Minibinder variants against a PadR family regulator

The binder covered a mostly helical surface of its target, a DNA-binding PadR family transcriptional regulator from Micrococcaceae. One target helix presented small nonpolar side chains bordered by charged ones, and a loop and neighbouring helices completed the site.

Target sequence: MAPYSTRLLVLGVVRIFEPAHGYLLLQELNSWKVDQWANVKPGSVYSALRTLTKDGLLEIVPQEEDDDGSAARASYRTTDFGVQEFEKLLKYALTDILSSTVATTMAGLAFMPFLERAEVVELLEQRKISLLAALAVEAKMVSGFNGDNPHVPPHVVELHLLTSERLAASLRWTEGLLTRLHSGSYSFRHETTDWAPPPNDPIWGSRFQGLDSPGPEA

Starting minibinder sequence: MSRKERIRRKAREWWEELYEEVAPQGVDREAVVEAFMRLYDRFVEAVDNGDSSFAAQLPGFAQDLRRLR

The two are predicted to dock like this:
Amino acid sequence: MAPYSTRLLVLGVVRIFEPAHGYLLLQELNSWKVDQWANVKPGSVYSALRTLTKDGLLEIVPQEEDDDGSAARASYRTTDFGVQEFEKLLKYALTDILSSTVATTMAGLAFMPFLERAEVVELLEQRKISLLAALAVEAKMVSGFNGDNPHVPPHVVELHLLTSERLAASLRWTEGLLTRLHSGSYSFRHETTDWAPPPNDPIWGSRFQGLDSPGPEA
Amino acid sequence: MSRKERIRRKAREWWEELYEEVAPQGVDREAVVEAFMRLYDRFVEAVDNGDSSFAAQLPGFAQDLRRLR
């Protein structure tokens, strides 16, 4: 069972580069340092490719360089169900506030231009409200630590104070991003993008088609 | 009505009681309740899977929600 962040990262990178050999996908994810911030190892990537294919979310496509009858290396492409799952995971990544999904949120940020600006704003508003609800509950716990309860050591309040600081930081970031989106920052689906990689980029240079494309044009 | 549906209804009623005490001003009440219900669903999933990470990350929610199970 691949973690949420692993599934999103693998589906997303396939969406960008499809059809693509597993080695290229791994090389790209390594360049994003996913082993550090998402704890995604090479074995996890190959395992996810296999599982997503078995589940009908990816499909294997033959490579041209193996037309001479050699055993073909696997190239991957998203199926229609894989695109639907990618979009579901992406939308969930932008609304979920659990720390087990911090890496998932970071992966969602990488792929958020696959959504329309208004969609991202709506999802981040949901995230903001979840953070406000969680902060309220933690504040209630803190207010209950008034020093009069002999059955709970007073230092236990630090669990809730620490949690409150984490949630507040996430809220400040979420509000900042909403402000930047409302100011027109970045480009989203159906918007013109001004960013492109340098022409000699060793990974992007021949494969870049813009962030609003579903994948390589045939 | 299934056991999960009964518990979920009880969790919503309980959040409405909590909402009266701690609700931030100017936030749509139903949106806050809906956010709580999404977190409740994640808590149930974590318990069903034996995953303790929810409680480690949202201890106040976990403490409150255990009263409902």

The central target helix included Ala133, Ala134, Ala136 and Val137, while the loop carried Asp96 to Ser99. The binder had 69 residues, so every higher residue number below belongs to the target. All structures and outcomes were computed, and none was confirmed by experiment.

1. Benchmarked against the starting design, A35M/F61I ranked far lower for predicted binding. Binder Ala35 had rested against target Ile129 and Ser130, and Phe61 against Val137. The variant could not be placed reliably on the target. Methionine may have crowded a close approach, or isoleucine may have substituted poorly for the ring.

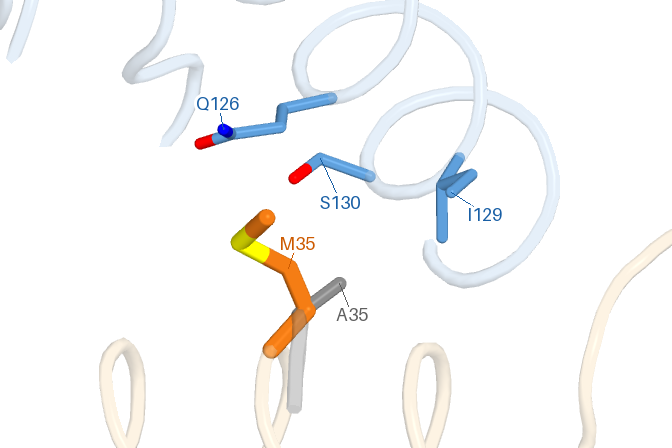
A35M beside target Gln126, Ile129 and Ser130, with the old side chain gray, the new one orange and target residues blue. Here and below, any dashes link polar atoms that lie close in one sampled model; the text follows the consensus of the predictions, so the two can differ.

2. Once P59D/F61P was introduced, the binder was predicted to hold the target far more loosely. Binder Pro59 had nestled among target Glu138, Leu159, His160 and Thr163. No dependable complex emerged, but aspartate could have repelled Glu138, while proline at 61 removed a ring and may have distorted the binder's fourth helix.

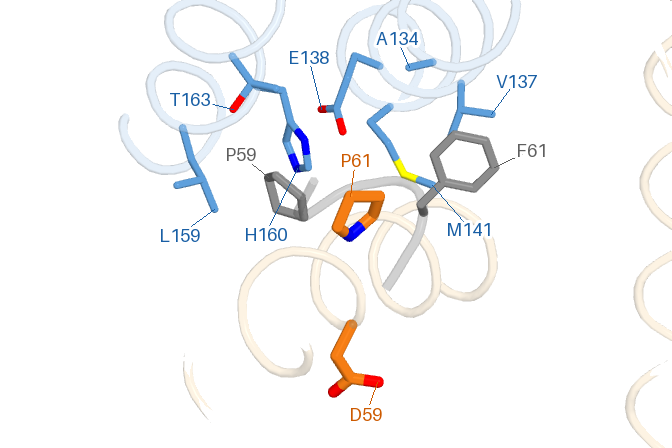
P59D/F61P laid onto the earlier pose, near target Val137, Glu138, Leu159 and His160.

3. Status of R42M/F61Y: predicted affinity fell sharply versus the start. Binder Arg42 had made a salt bridge with target Asp96, hydrogen-bonded to Tyr92 and leaned on Leu98. Methionine offered no charge, and tyrosine added a hydroxyl to a ring facing nonpolar Val137. Either might have been costly, though the variant's placement was too uncertain to tell.

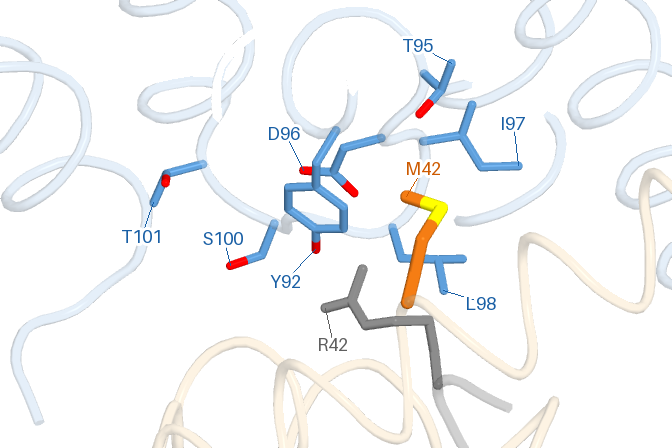
R42M with target Tyr92, Asp96 and Leu98.

4. In this model, R42E/F54N/F61I appeared to leave the binder much worse at binding. No trustworthy arrangement was obtained. Glutamate at 42 would be expected to repel target Asp96, while the other swaps removed rings that had covered target Leu98 and Val137.

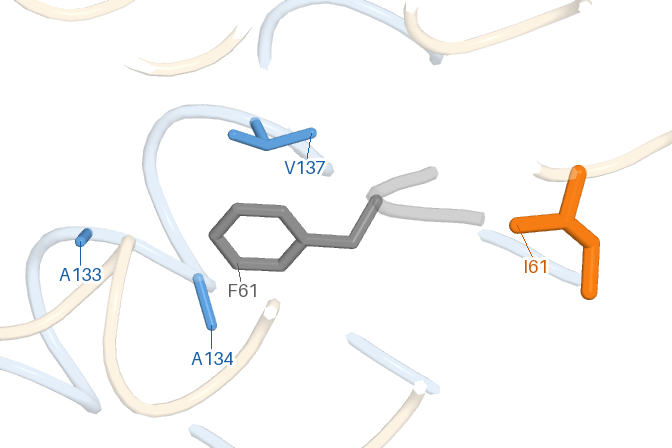
F61I laid onto the earlier pose, beside target Ala133, Ala134 and Val137.

5. Owing to L18A/D64L, the modelled complex strengthened greatly. Binder Ala18 kept leucine's contact with target Lys140, whereas Leu64 only grazed Met141, which aspartate had lain against. Binder Trp14 newly settled onto Val137, Lys140 and Met141. The swaps may have made room for its broad ring, although neither was tested alone. Both were carried forward.

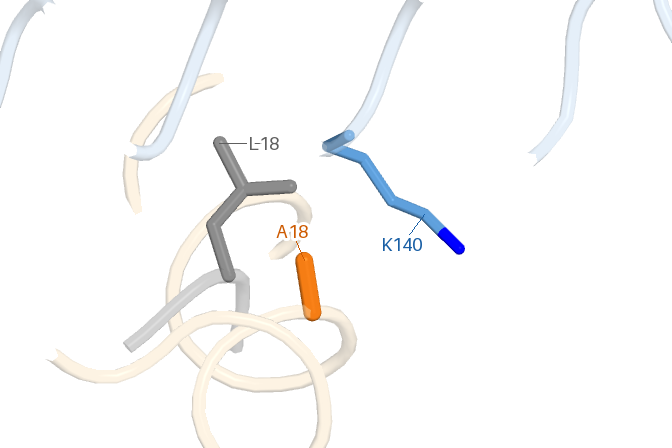
L18A next to target Lys140.

6. Against the best design so far, V22M/P59L ranked far lower for predicted binding. Binder Met22 kept valine's contact with target Ala136 but lost Lys140. Leu59 reached Leu159 and His160 but no longer Glu138 or Thr163, suggesting a poorer fit than proline's compact ring. Binder Trp15 also lost its contact with Val137.

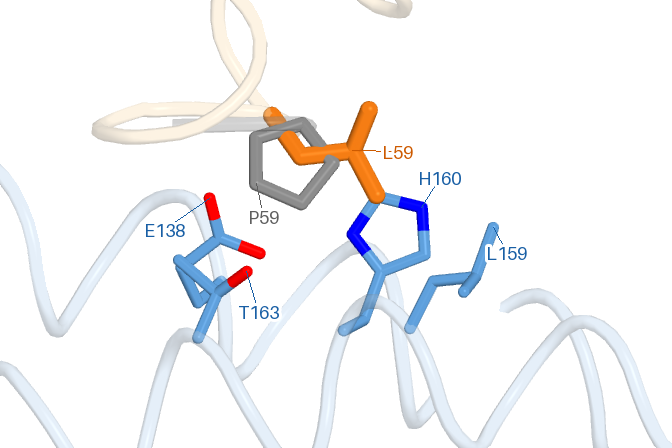
P59L among target Glu138, Leu159, His160 and Thr163.

7. With P59T/R67F in place, the binder was predicted to bind more loosely. Binder Thr59 replaced proline's packing with hydrogen bonds to target Glu138, His160 and Thr163. Arg67 had touched Met141 and formed a salt bridge with Asp148, whereas Phe67 found no lasting partner. Binder Gln63 also lost its hydrogen bond to Asn149. The new bonds apparently did not repay these losses.

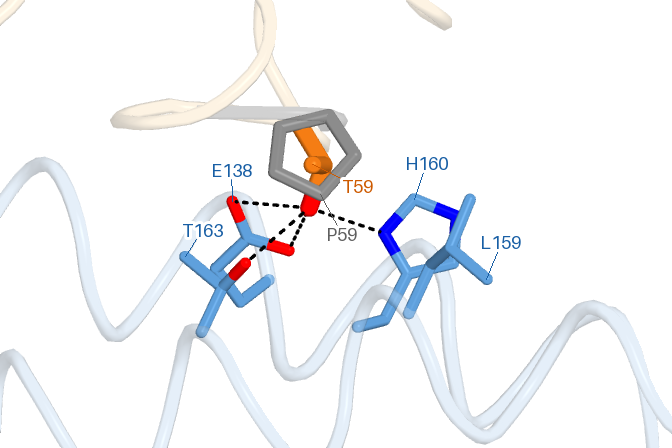
P59T with target Glu138, Leu159, His160 and Thr163.

8. Status of R42M/Q57K/P59L: computed affinity dropped far below that of the best design so far. The variant had no reliable placement. It lacked the arginine that paired with target Asp96 and the proline beside Thr163. Binder Gln57 had hydrogen-bonded through its backbone to target Arg166, so lysine there may also have brought like charges together.

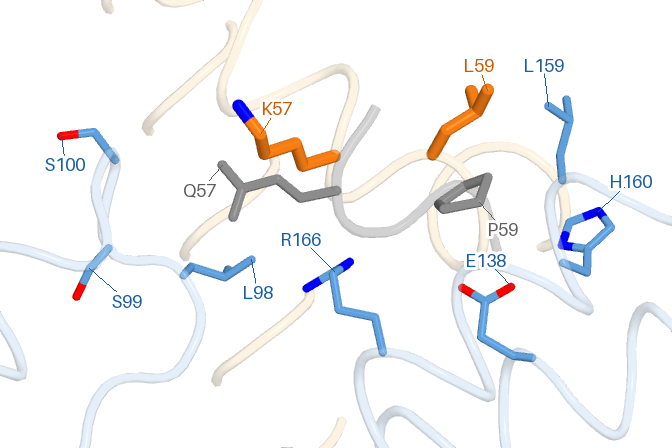
Q57K/P59L laid onto the earlier pose, near target Leu98, Glu138, His160 and Arg166.

9. In this model, K4R/W15F/L58F appeared to leave the binder better at binding. Neither residue at position 4 engaged the target steadily. Binder Phe15 preserved tryptophan's contacts with target Ala133, Ala136 and Val137, while Phe58 kept Leu98 and lost Leu167. Binder Phe61 gained Ala134, hinting at closer seating on the central helix, though the contacts singled out no swap. All three were carried forward.

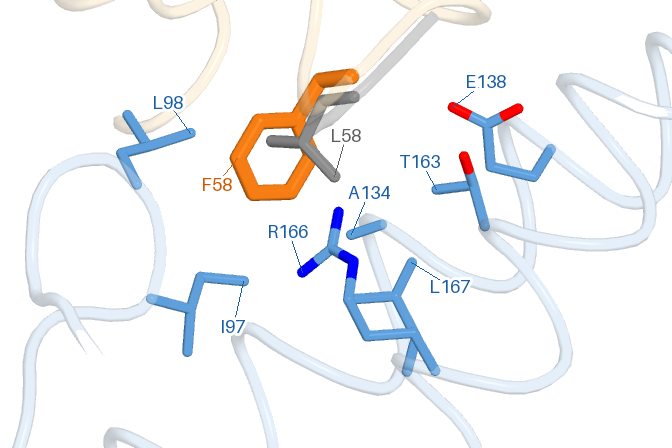
L58F amid target Ile97, Leu98, Ala134 and Leu167.

10. With F15R/F36R, the predicted complex weakened severely. Both binder phenylalanines had touched target Val137, and Phe15 had also covered Ala133 and Ala136. The new contacts could not be established, but this nonpolar patch probably offered little to compensate for burying two positive charges.

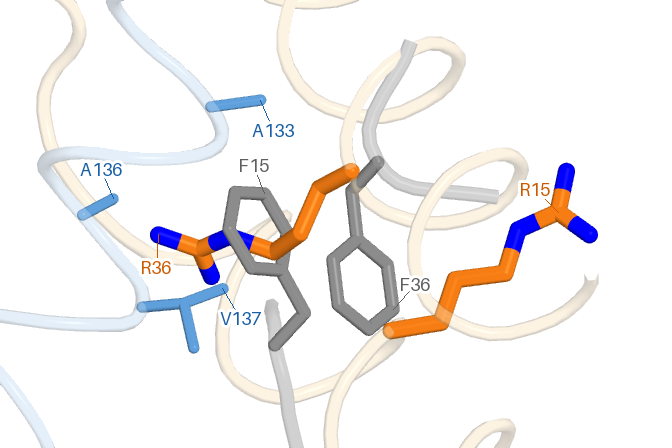
F15R/F36R with target Ala133, Ala136 and Val137.

11. Compared with the best design so far, F15N/F58V ranked much lower for predicted binding. Binder Asn15 merely brushed target Val137, giving up the ring's coverage of Ala133 and Ala136. Val58 kept Leu98 and added Ala134 and Glu138, but binder Phe61 lost Ala134 and Pro59 lost Leu159. The smaller side chains seemed to disturb packing beyond their own positions.

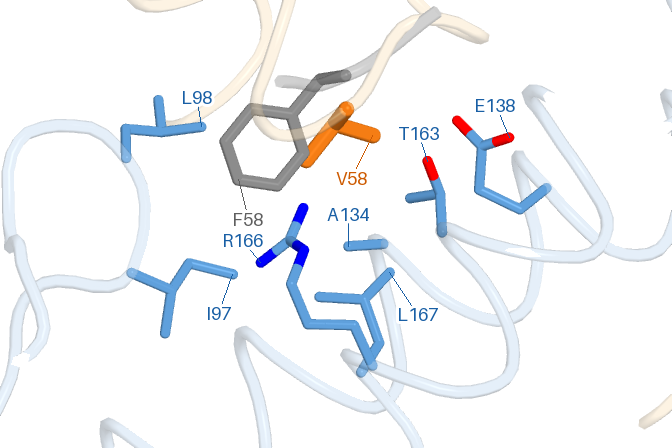
F58V near target Leu98, Ala134 and Glu138.

12. Once L39R/F54R/F61Y was made, the modelled grip on the target became far looser. Binder Leu39 had fitted against target Ile97, Leu98 and Ser130, and Phe54 against Leu98 and Ser99. Arg39 made only glancing contacts and Arg54 none that persisted, consistent with charges suiting the loop's nonpolar side chains poorly. Tyr61 kept Val137 but lost Ala134, and binder Arg42 lost its salt bridge.

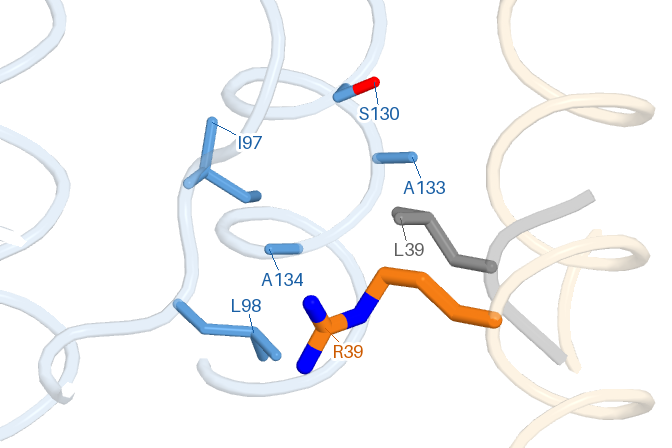
L39R beside target Ile97, Leu98, Ser130 and Ala134.

13. Status of F15V/A18V/F61I: predicted affinity was greatly diminished. Binder Val18 added target Ala136 to its Lys140 contact, but Val15 had no stable contact, and Ile61 only skimmed Val137 and Glu138. The short, branched side chains at 15 and 61 probably lacked the reach of the rings.

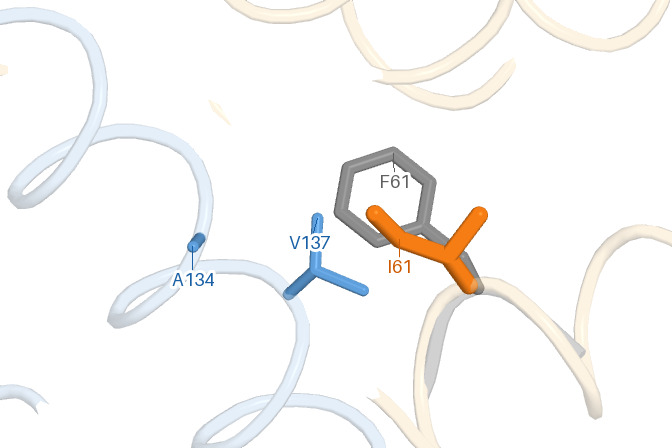
F61I with target Ala134 and Val137.

14. In this model, A18G/L39F/R42H appeared to leave binding about the same. Binder Gly18 scarcely reached target Lys140, and His42 kept Leu98 without the Asp96 salt bridge. Phe39 retained Ile97 and Leu98 while trading Ser130 for Ala134. Either the lost contacts mattered little or the new ring offset them. These swaps were not carried forward.

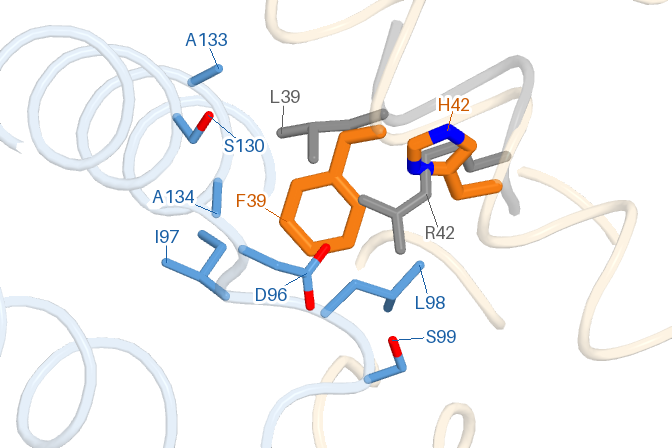
L39F/R42H near target Asp96, Ile97, Leu98 and Ala134.

15. Owing to A18Y/R42I/P59L, the computed complex weakened greatly. Binder Tyr18 added hydrogen bonds to the target backbone at Ala136 and Lys140, but Trp14 lost Val137 and Met141, perhaps displaced by the bulkier neighbour. Ile42 gave up the Asp96 salt bridge, and Leu59 kept only Leu159 of proline's partners.

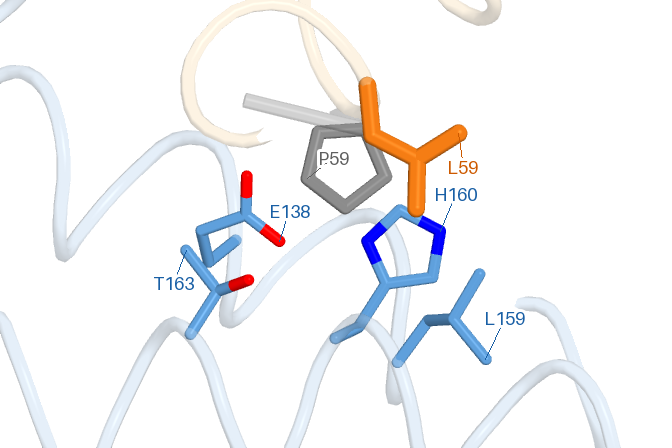
P59L beside target Glu138, Leu159, His160 and Thr163.

16. Benchmarked against the best design so far, E21K/P59D ranked lower for predicted binding. Binder Glu21 had formed a salt bridge with target Lys140, and lysine put a like charge there instead. Asp59 made only marginal contact with Glu138, Leu159 and His160. Repulsion was plausible at both positions.

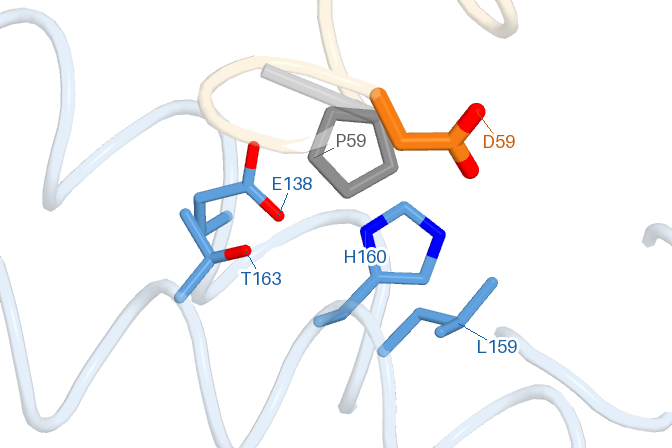
P59D among target Glu138, Leu159, His160 and Thr163.

17. After W14L/Q57E/P59E, the binder was expected to bind far less tightly. Binder Leu14 lost all of tryptophan's contacts with target Val137, Lys140 and Met141. Glu57 lacked the backbone hydrogen bond to Arg166 and only brushed the target loop. Glu59 hardly reached Leu159, possibly pushed away by acidic Glu138.

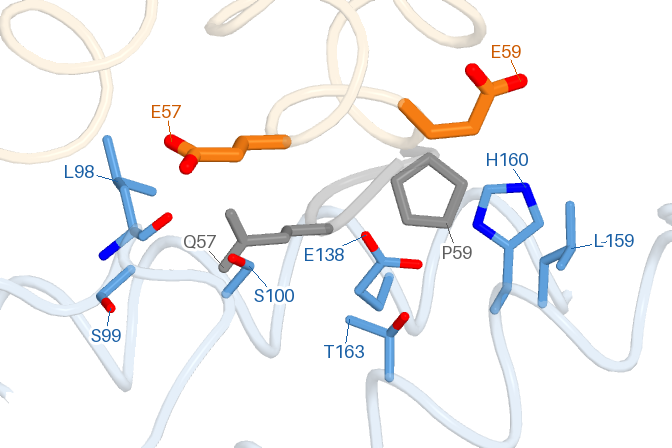
Q57E/P59E with target Leu98, Ser99, Glu138 and Leu159.

18. Status of L39F/F61L: predicted affinity fell steeply. Binder Phe39 touched target Leu98 and Ala134 but lost Ile97 and Ser130. Leu61 only grazed Val137 and Glu138, where phenylalanine had covered Ala134 and Val137. Since L39F was tolerated in variant 14, F61L was the likelier cause, although the accompanying swaps differed.

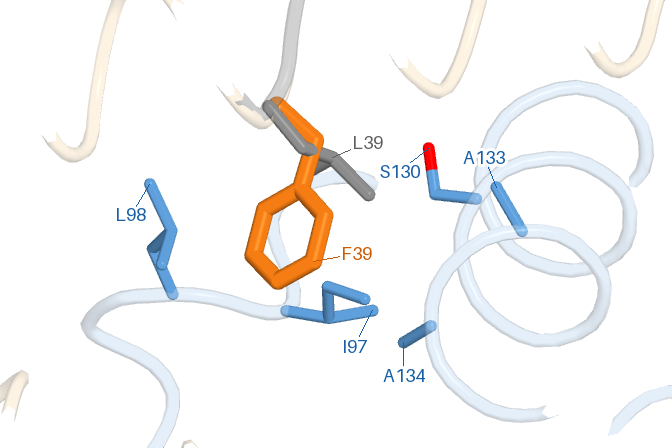
L39F beside target Ile97, Leu98, Ser130 and Ala134.

The best design overall was variant 9, which carried K4R/W15F/L18A/L58F/D64L relative to the start. It ranked far higher than the start for predicted binding, and its interface was modelled with confidence.

Final sequence: MSRRERIRRKAREWFEEAYEEVAPQGVDREAVVEAFMRLYDRFVEAVDNGDSSFAAQFPGFAQLLRRLR

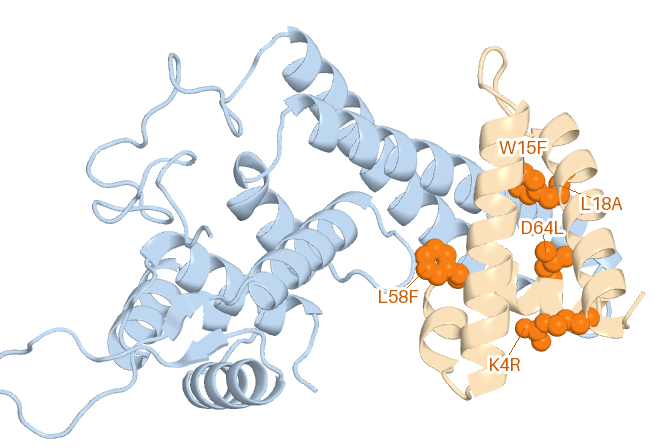
The whole final complex, with the target pale blue, the binder pale orange and side chains that differ from the start as orange spheres.

The predictions favored aromatic coverage of the target helix around Val137, supplied by binder Trp14, Phe15, Phe36 and Phe61, with a small residue at 18 that probably left room for Trp14. They also favored compact Pro59 among target Glu138, Leu159, His160 and Thr163, and sizeable nonpolar side chains at binder positions 39, 54 and 58 against target Leu98. Around this core, binder Glu21, Arg42 and Arg67 paired with target Lys140, Asp96 and Asp148, respectively, although variant 14 held its rank without the first two bridges.

Because swaps always came in groups, these preferences remained inferences. On that basis, the predictions argued against charged or small polar side chains over the nonpolar patches, like charges beside target Glu138 or Lys140, and replacing binder Pro59 or Phe61, since every variant that changed either ranked lower.